Side-chain changes in a minibinder against a Halobacteriales cold-shock domain protein

The target is a cold-shock domain (CSD) protein from Halobacteriales, and the sequence shown may be a single domain of it. The binding site lies mostly on its strands, with short helical segments and loops also contributing. The binder is a helical miniprotein of 88 residues.

Target sequence: MNHESLTKGTVSHVNAASQSGFIETEATAKDVLFLPNAVRDHLPELGEEVTFEMVETRTGPRAAKLSRT

Starting binder sequence: MKLYELKERSEELYEAAKTTNDPFEGADELEERVEAVDDVSPKVKRILRRDVELLRALLEETDSLTEKRNLLMTFIGSIIEIAEKAMQ

Structure prediction before any mutation:
């Protein structure tokens, strides 16, 4: 588990109304879900490169602490 | 089912969501209709499926029935918007 290391990815889906979406990354085969609590200073846009902490949960990987790269 | 039918059925689900006692059942109904649509591109179908997946994740992290209803309404609204844009 790499919860202290930052992971890089590209935003592959955004739902602006709920401030949530998915990030595509080479670090895992499944896209990583981000929820509103991961959004810090702006909602990322489709195609934007971001860094995040990957957190594994019962329902799959989640992104935390999203930042621009 | 056709994309215009998804829009019409989603408008009905939106109204029902305001007073539902089972928002997860509402998400199931939305998902069923999304899966049944057969006149959209694979890209549009994937976008619709991703919104349903987000809805389910948020419903699981929300305890309040009122908040769950608002989430369901929000995502049904997003599906309607996607359908409207795809029909243009």
């Amino acid at each position: 588990m790499n919860h202290e290391s930052l992971t890089k990815g590209t935003v592959s889906h955004v739902n602006a109304a709920s401030q949530s979406g998915f990030i595509e990354t080479e670090a895992t085969a499944k896209d990583v879900l981000f929820l509103p609590n991961a959004v810090r200073d702006h909602l990322p846009e489709l195609g934007e490169e971001v860094t995040f902490e990957m957190v594994e949960t019962r329902t799959g990987p989640r992104a935390a602490k999203l930042s621009r790269t | 089912m056709k994309l215009y039918e998804l829009k019409e059925r989603s408008e009905e689900l939106y109204e029902a969501a305001k007073t539902t006692n089972d928002p997860f059942e509402g998400a199931d109904e939305l998902e069923e209709r999304v899966e049944a649509v057969d006149d959209v591109s694979p890209k549009v179908k994937r976008i619709l499926r991703r919104d349903v997946e987000l809805l389910r994740a948020l419903l699981e992290e929300t305890d309040s029935l009122t908040e769950k209803r608002n989430l369901l309404m929000t995502f049904i609204g997003s599906i309607i918007e996607i359908a409207e844009k795809a029909m243009q």

The target's strands present the rings of His13 and Phe22, the polar Asn15 and Ser20, and the charged Arg62, while its loops add Asp31 and Leu35. The binder meets this surface with helix 3, from Ile47 to Glu61, and helix 4, through Thr74, Phe75 and Ser78.

All structures and binding outcomes here are computed predictions, not measurements. Each round alters the best design so far, called the reference, which at first is the starting binder.

1. The first round combines L54T and F75K. Binder Leu54 rests against target His13, Ser20, Gly21, Phe22 and Leu33, and binder Phe75 against Asn15 and Ser18. The pair is expected to weaken the complex greatly and is dropped. The variant has no reliably modelled position on the target. Losing nonpolar packing from both helices is a plausible cause, though the two changes cannot be separated.

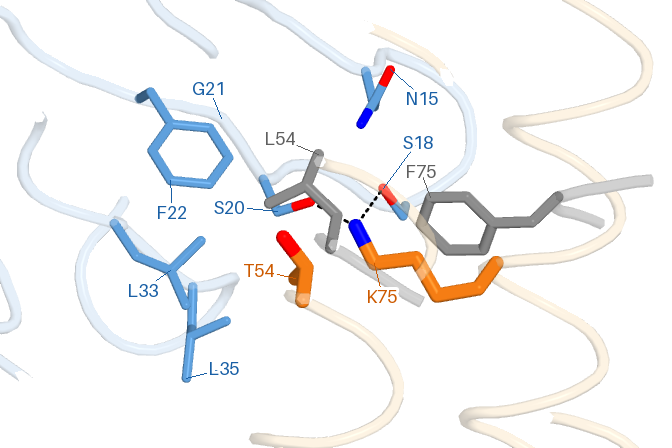
L54T and F75K, with old side chains in gray, new ones in orange, and target residues including Asn15, Ser18 and Phe22 in blue. Dashes in these pictures mark polar contacts in a single prediction; the text follows the consensus of the predictions, so the two can differ.

2. Next come R50F, E53K and L54R. Binder Arg50 lies against target His13 and Phe22 and forms a salt bridge with Asp31, while binder Glu53 and Leu54 also touch Phe22. Against the target, this variant is predicted to perform far worse than the reference, which stays. Its placement is too uncertain to give contacts, but a long, charged arginine may fit poorly where leucine packed.

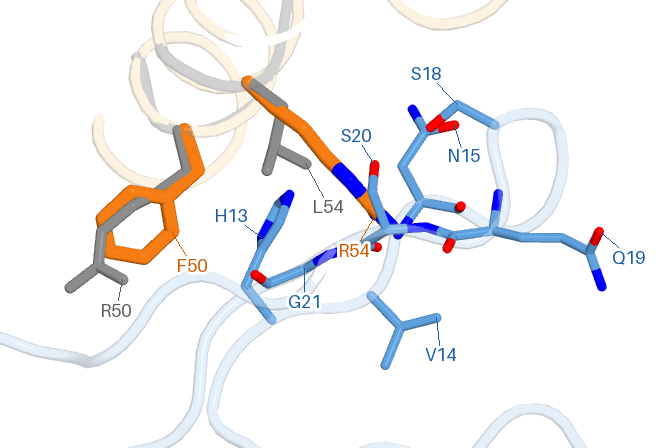
L54R and R50F, laid onto the reference's pose, near target His13, Asn15 and Ser20.

3. I47V shortens a helix 3 side chain that touches target His13. The predicted affinity comes out about even with the reference, so Ile47 is kept. Valine still reaches His13, which suggests that isoleucine's extra carbon adds little here.

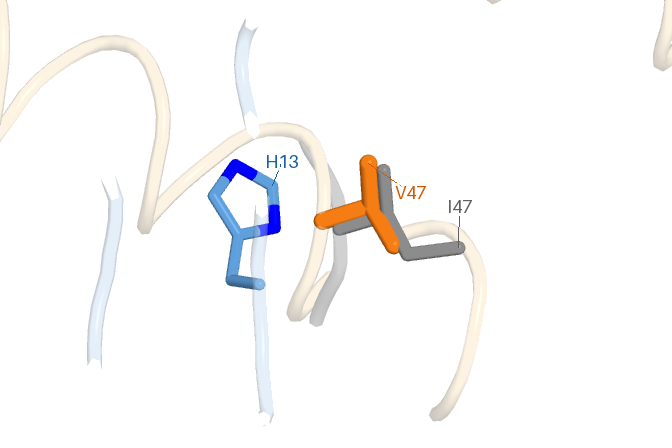
I47V beside target His13.

4. This round makes L54T, L58Q and E61W along helix 3. Binder Leu54 covers the patch around target Phe22, binder Leu58 and Glu61 touch target Leu35, and Glu61 also pairs with target Arg62. The changes probably leave the binder holding far less tightly, by prediction, and are discarded. No dependable bound arrangement emerges. Making both leucines polar while removing a salt bridge could undermine much of the helix's contact surface.

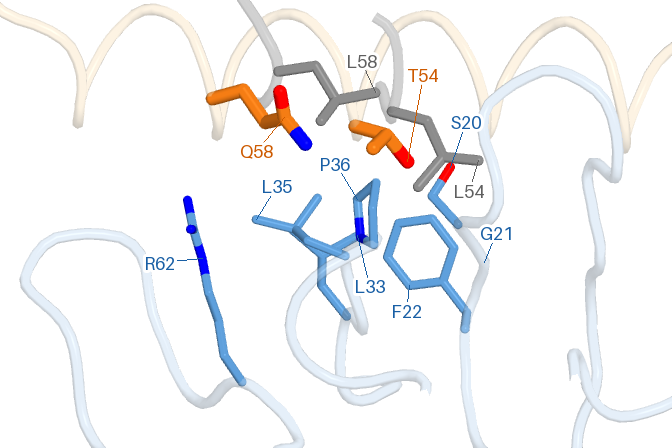
L54T and L58Q among target Phe22, Leu33, Leu35 and Arg62.

5. L54I swaps the leucine lying across target His13, Ser20, Gly21, Phe22 and Leu33 for its isomer. The change is expected to strengthen the complex, and this variant becomes the reference. Ile54 touches a narrower patch, just Ser20 and Phe22, so broader contact is not the explanation. Isoleucine branches closer to the backbone, and that shape may sit more snugly beside the target's ring.

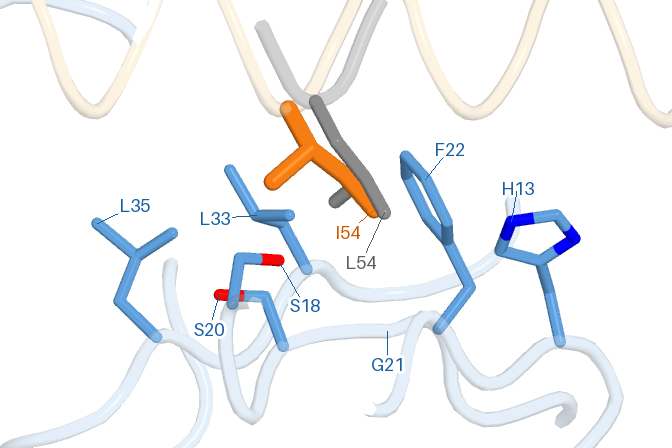
L54I with target His13, Ser20, Phe22 and Leu33.

6. I47L, R50A and E60A are tried together. Binder Ile47 touches target His13, binder Arg50 engages His13, Phe22 and Asp31, and binder Glu60 only grazes Arg58 and Thr59. In the prediction, the variant performs far worse than the reference and is set aside. Leu47 hardly reaches His13, Ala60 makes no lasting contact, and Ala50 still meets both rings but loses Asp31. The missing salt bridge is a likely contributor.

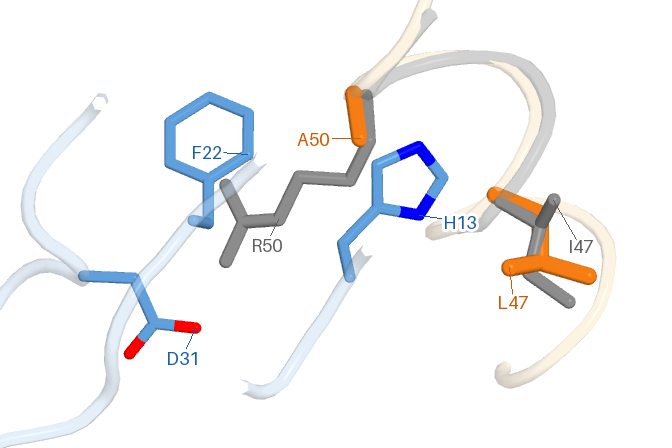
R50A and I47L near target His13, Phe22 and Asp31.

7. I54V trims a carbon from the isoleucine resting on target Ser20 and Phe22. The computed affinity comes out far behind the reference, so Ile54 remains. Valine keeps Phe22 but no longer reaches Ser20. Branching near the backbone is apparently not enough, and the position seems to need isoleucine's length too.

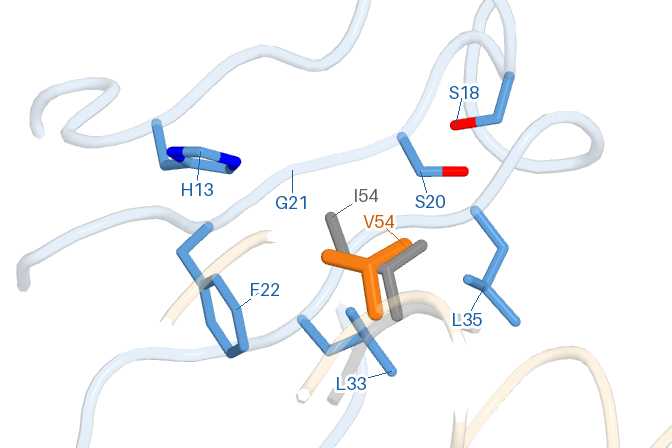
I54V with target Ser20, Phe22 and their neighbors.

8. This round combines R50Y, D51T and E61M. Binder Arg50 and Glu61 form salt bridges with target Asp31 and Arg62, respectively, and binder Asp51 hydrogen-bonds to His13 and Asn15. The variant is modelled as binding far less tightly, and the reference stands. Tyr50 touches both target rings and hydrogen-bonds to Asp31, Thr51 has no stable partner, and Met61 lies against Leu35. Binder Glu60 takes over Arg62, while binder Ile47, Leu58 and Thr74 lose their contacts with His13, Leu35 and Ala17. Removing the two acidic anchors may let the binder shift.

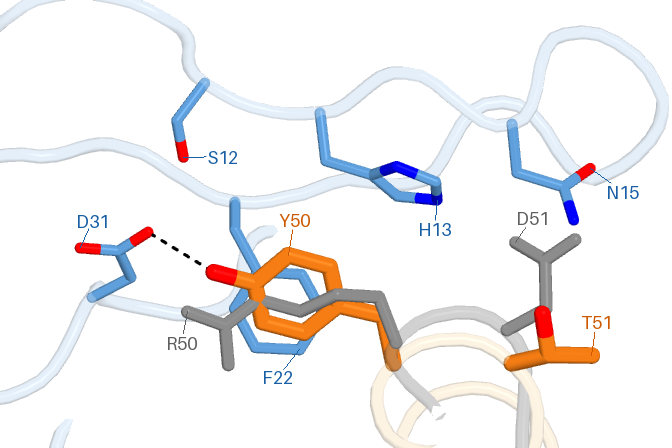
R50Y and D51T near target His13, Asn15, Phe22 and Asp31.

9. D51Y and E61Q replace the aspartate bonded to target His13 and Asn15 and the glutamate paired with target Arg62. They are expected to weaken the complex severely and are not kept. Where the variant would sit is unclear. A bulky tyrosine probably cannot reproduce aspartate's short hydrogen-bonding geometry, and neutral glutamine cannot form a salt bridge.

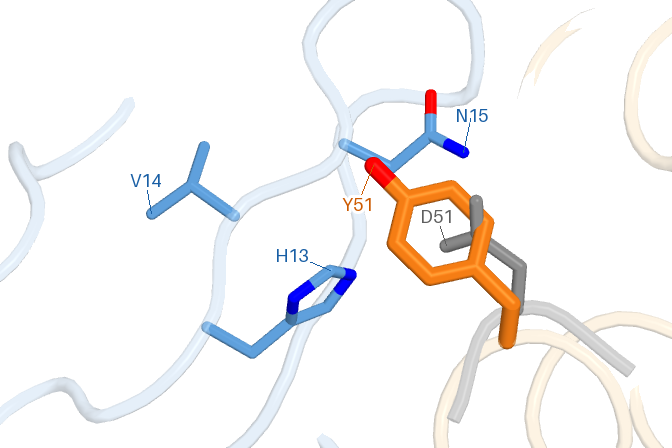
D51Y beside target His13, Val14 and Asn15.

10. R50K puts another positive side chain in place of the arginine spanning target His13, Phe22 and Asp31. The variant is predicted to perform on par with the reference, which retains Arg50. Lysine lies against both rings and keeps the salt bridge, so arginine's particular head group seems dispensable.

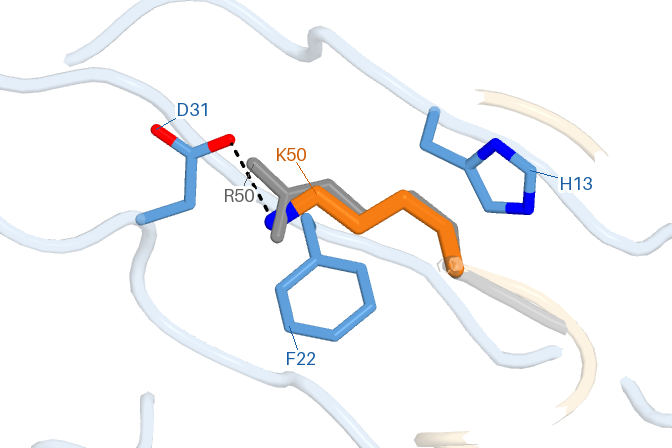
R50K with target His13, Phe22 and Asp31.

11. D22S, R56Y and I82V alter a binder loop, helix 3 and helix 4, respectively, at positions with no persistent target contact. The predicted affinity comes out ahead, and all three changes enter the reference. The new residues make no steady contact either, so the interface contacts do not explain the gain. An effect on the binder's own fold is possible, but no single change can be credited.

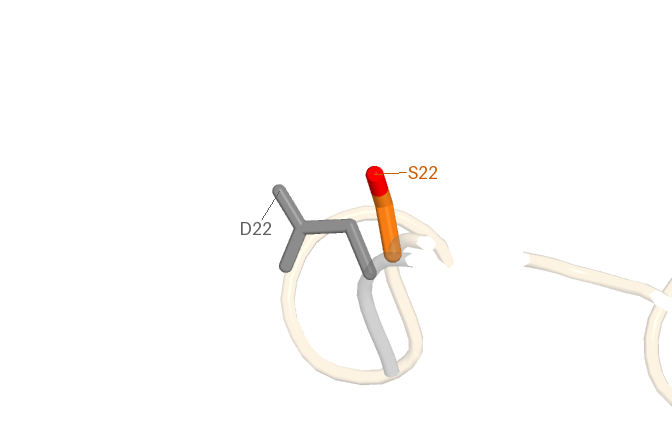
D22S in the binder, with no target residue near enough to draw.

12. I47L and R50M replace the isoleucine on target His13 and the arginine on His13, Phe22 and Asp31. The prediction is that they leave the binder holding less tightly, and neither is adopted. Leu47 only brushes His13, and Met50 covers both rings without engaging Asp31. Methionine seems to mimic arginine's nonpolar stem but not its polar tip, although the looser contact at position 47 may also cost something.

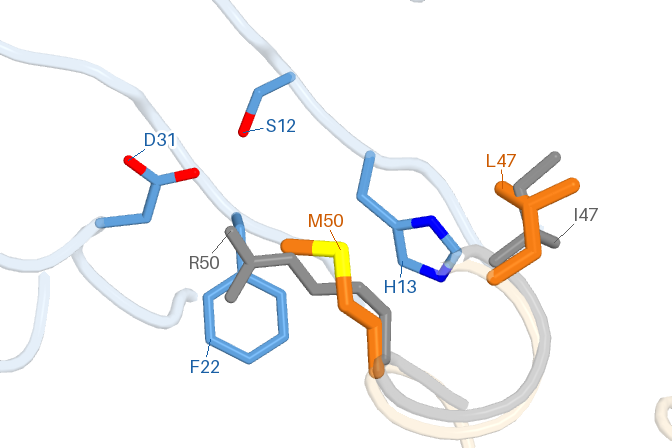
R50M and I47L near target His13, Phe22 and Asp31.

13. R50P, E61D and F75H come next. Binder Arg50 and Glu61 pair with target Asp31 and Arg62, and binder Phe75 touches Asn15 and Ser18. The set is expected to weaken the complex greatly and is dropped. Asp61 preserves its salt bridge, His75 hydrogen-bonds to Ser18, and Pro50 meets the rings but loses Asp31. Binder Asp51 gains packing against Asn15, while Ile47 leaves His13. Proline is the likeliest culprit, since it lacks a polar tip and tends to distort helices.

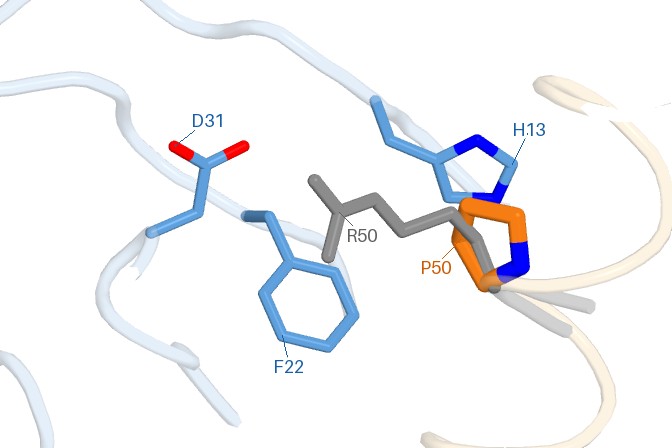
R50P with target His13, Phe22 and Asp31.

14. R50T and D51H change adjacent binder residues, one paired with target Asp31 and the other bonded to His13 and Asn15. Against the target, the modelled variant performs far worse, leaving the reference in place. It settles into no trustworthy pose. Threonine is probably too short to reach Asp31, and histidine may not fit where aspartate bonded.

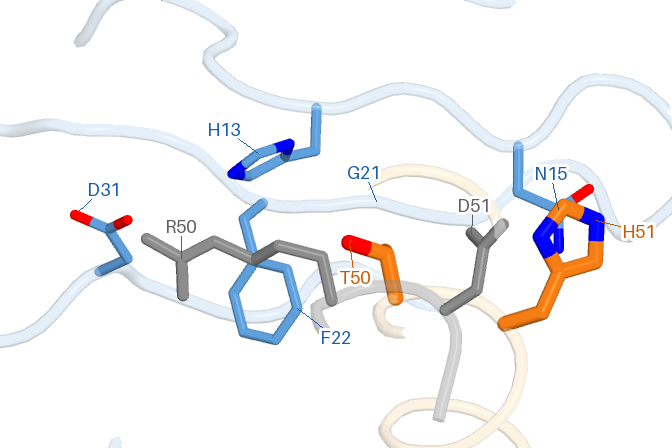
R50T and D51H near target His13, Asn15, Phe22 and Asp31.

15. R50Y and F75I replace the arginine on target His13, Phe22 and Asp31 and the phenylalanine on target Asn15 and Ser18. The computed affinity comes out ahead, making this variant the reference. Tyr50 packs against all of arginine's partners and trades the salt bridge for a hydrogen bond to Asp31, while Ile75 only skims Asn15 and Ser18. A ring tipped with a hydroxyl plausibly suits this aromatic and acidic patch, though either change could supply the gain. The result also suggests that the loss in round 8 owed more to the changes accompanying R50Y.

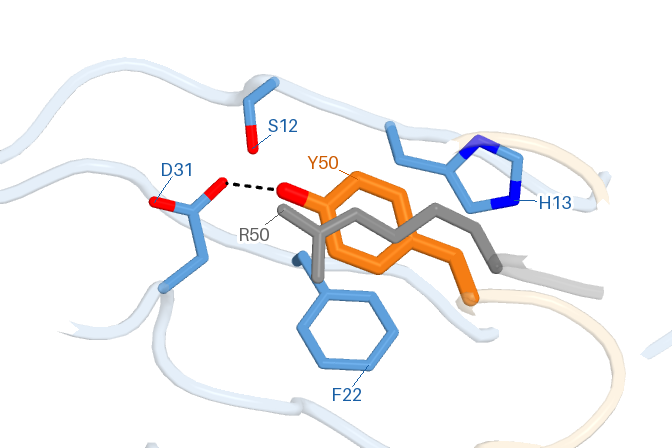
R50Y with target Ser12, His13, Phe22 and Asp31.

16. E53P and I54L change the glutamate touching target Phe22 and the isoleucine touching Ser20 and Phe22. They are predicted to leave the binder far less tightly bound and are rejected. Pro53 still meets Phe22, but Leu54 now rests on Asn15 and Ser20. Binder Tyr50 gains a hydrogen bond to Ser12 and stops packing against Asp31, binder Ala57 loses Leu35, and binder Glu60 and Thr74 pick up Thr59 and Ser18. Proline may bend helix 3, adding to the cost of reversing round 5.

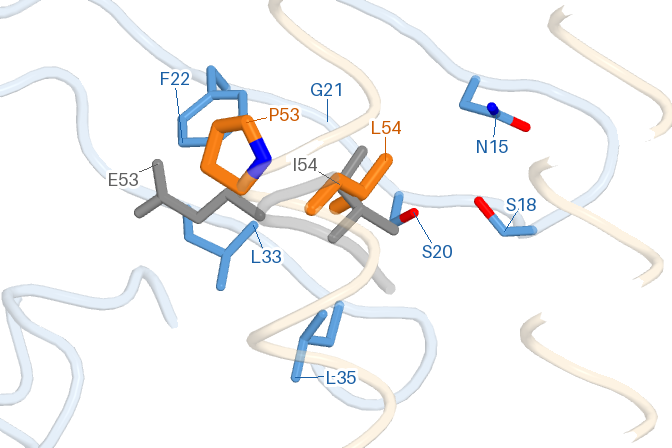
I54L and E53P near target Asn15, Ser20 and Phe22.

The best design overall is the variant from round 15, which is predicted to bind far better than the start. It carries D22S, R50Y, L54I, R56Y, F75I and I82V.

Final binder sequence: MKLYELKERSEELYEAAKTTNSPFEGADELEERVEAVDDVSPKVKRILRYDVEILYALLEETDSLTEKRNLLMTIIGSIIEVAEKAMQ

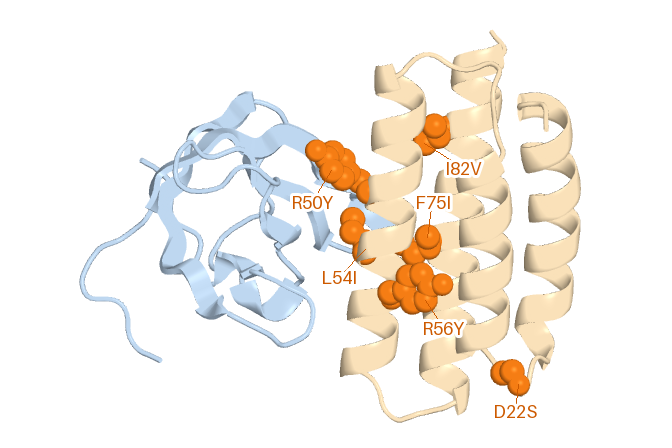
The final complex, with the target in pale blue, the binder in pale orange, and side chains that differ from the start as orange spheres.

For this target, the predictions favor an interface carried mainly by helix 3. At binder position 54, they prefer isoleucine to leucine or valine against target Ser20 and Phe22. At position 50, they favor a side chain that covers target His13 and Phe22 and offers a polar tip to Asp31: arginine and lysine are about equal, and the best design uses tyrosine. They also favor keeping binder Asp51 for its hydrogen bonds to His13 and Asn15, and Glu61 opposite Arg62, although neither is changed alone.

Around this core, the favored binder has isoleucine or valine at position 47 against target His13, nonpolar Ala57 and Leu58 against Leu35, and Glu60 paired with Arg58. On helix 4, Thr74 touches target Ala17 and Ser78 hydrogen-bonds to Asn15, while position 75 need not be aromatic. The predictions disfavor shortening residue 54 and, judging from combined changes, making it polar, losing the link to target Asp31, replacing binder Asp51, or placing proline in helix 3.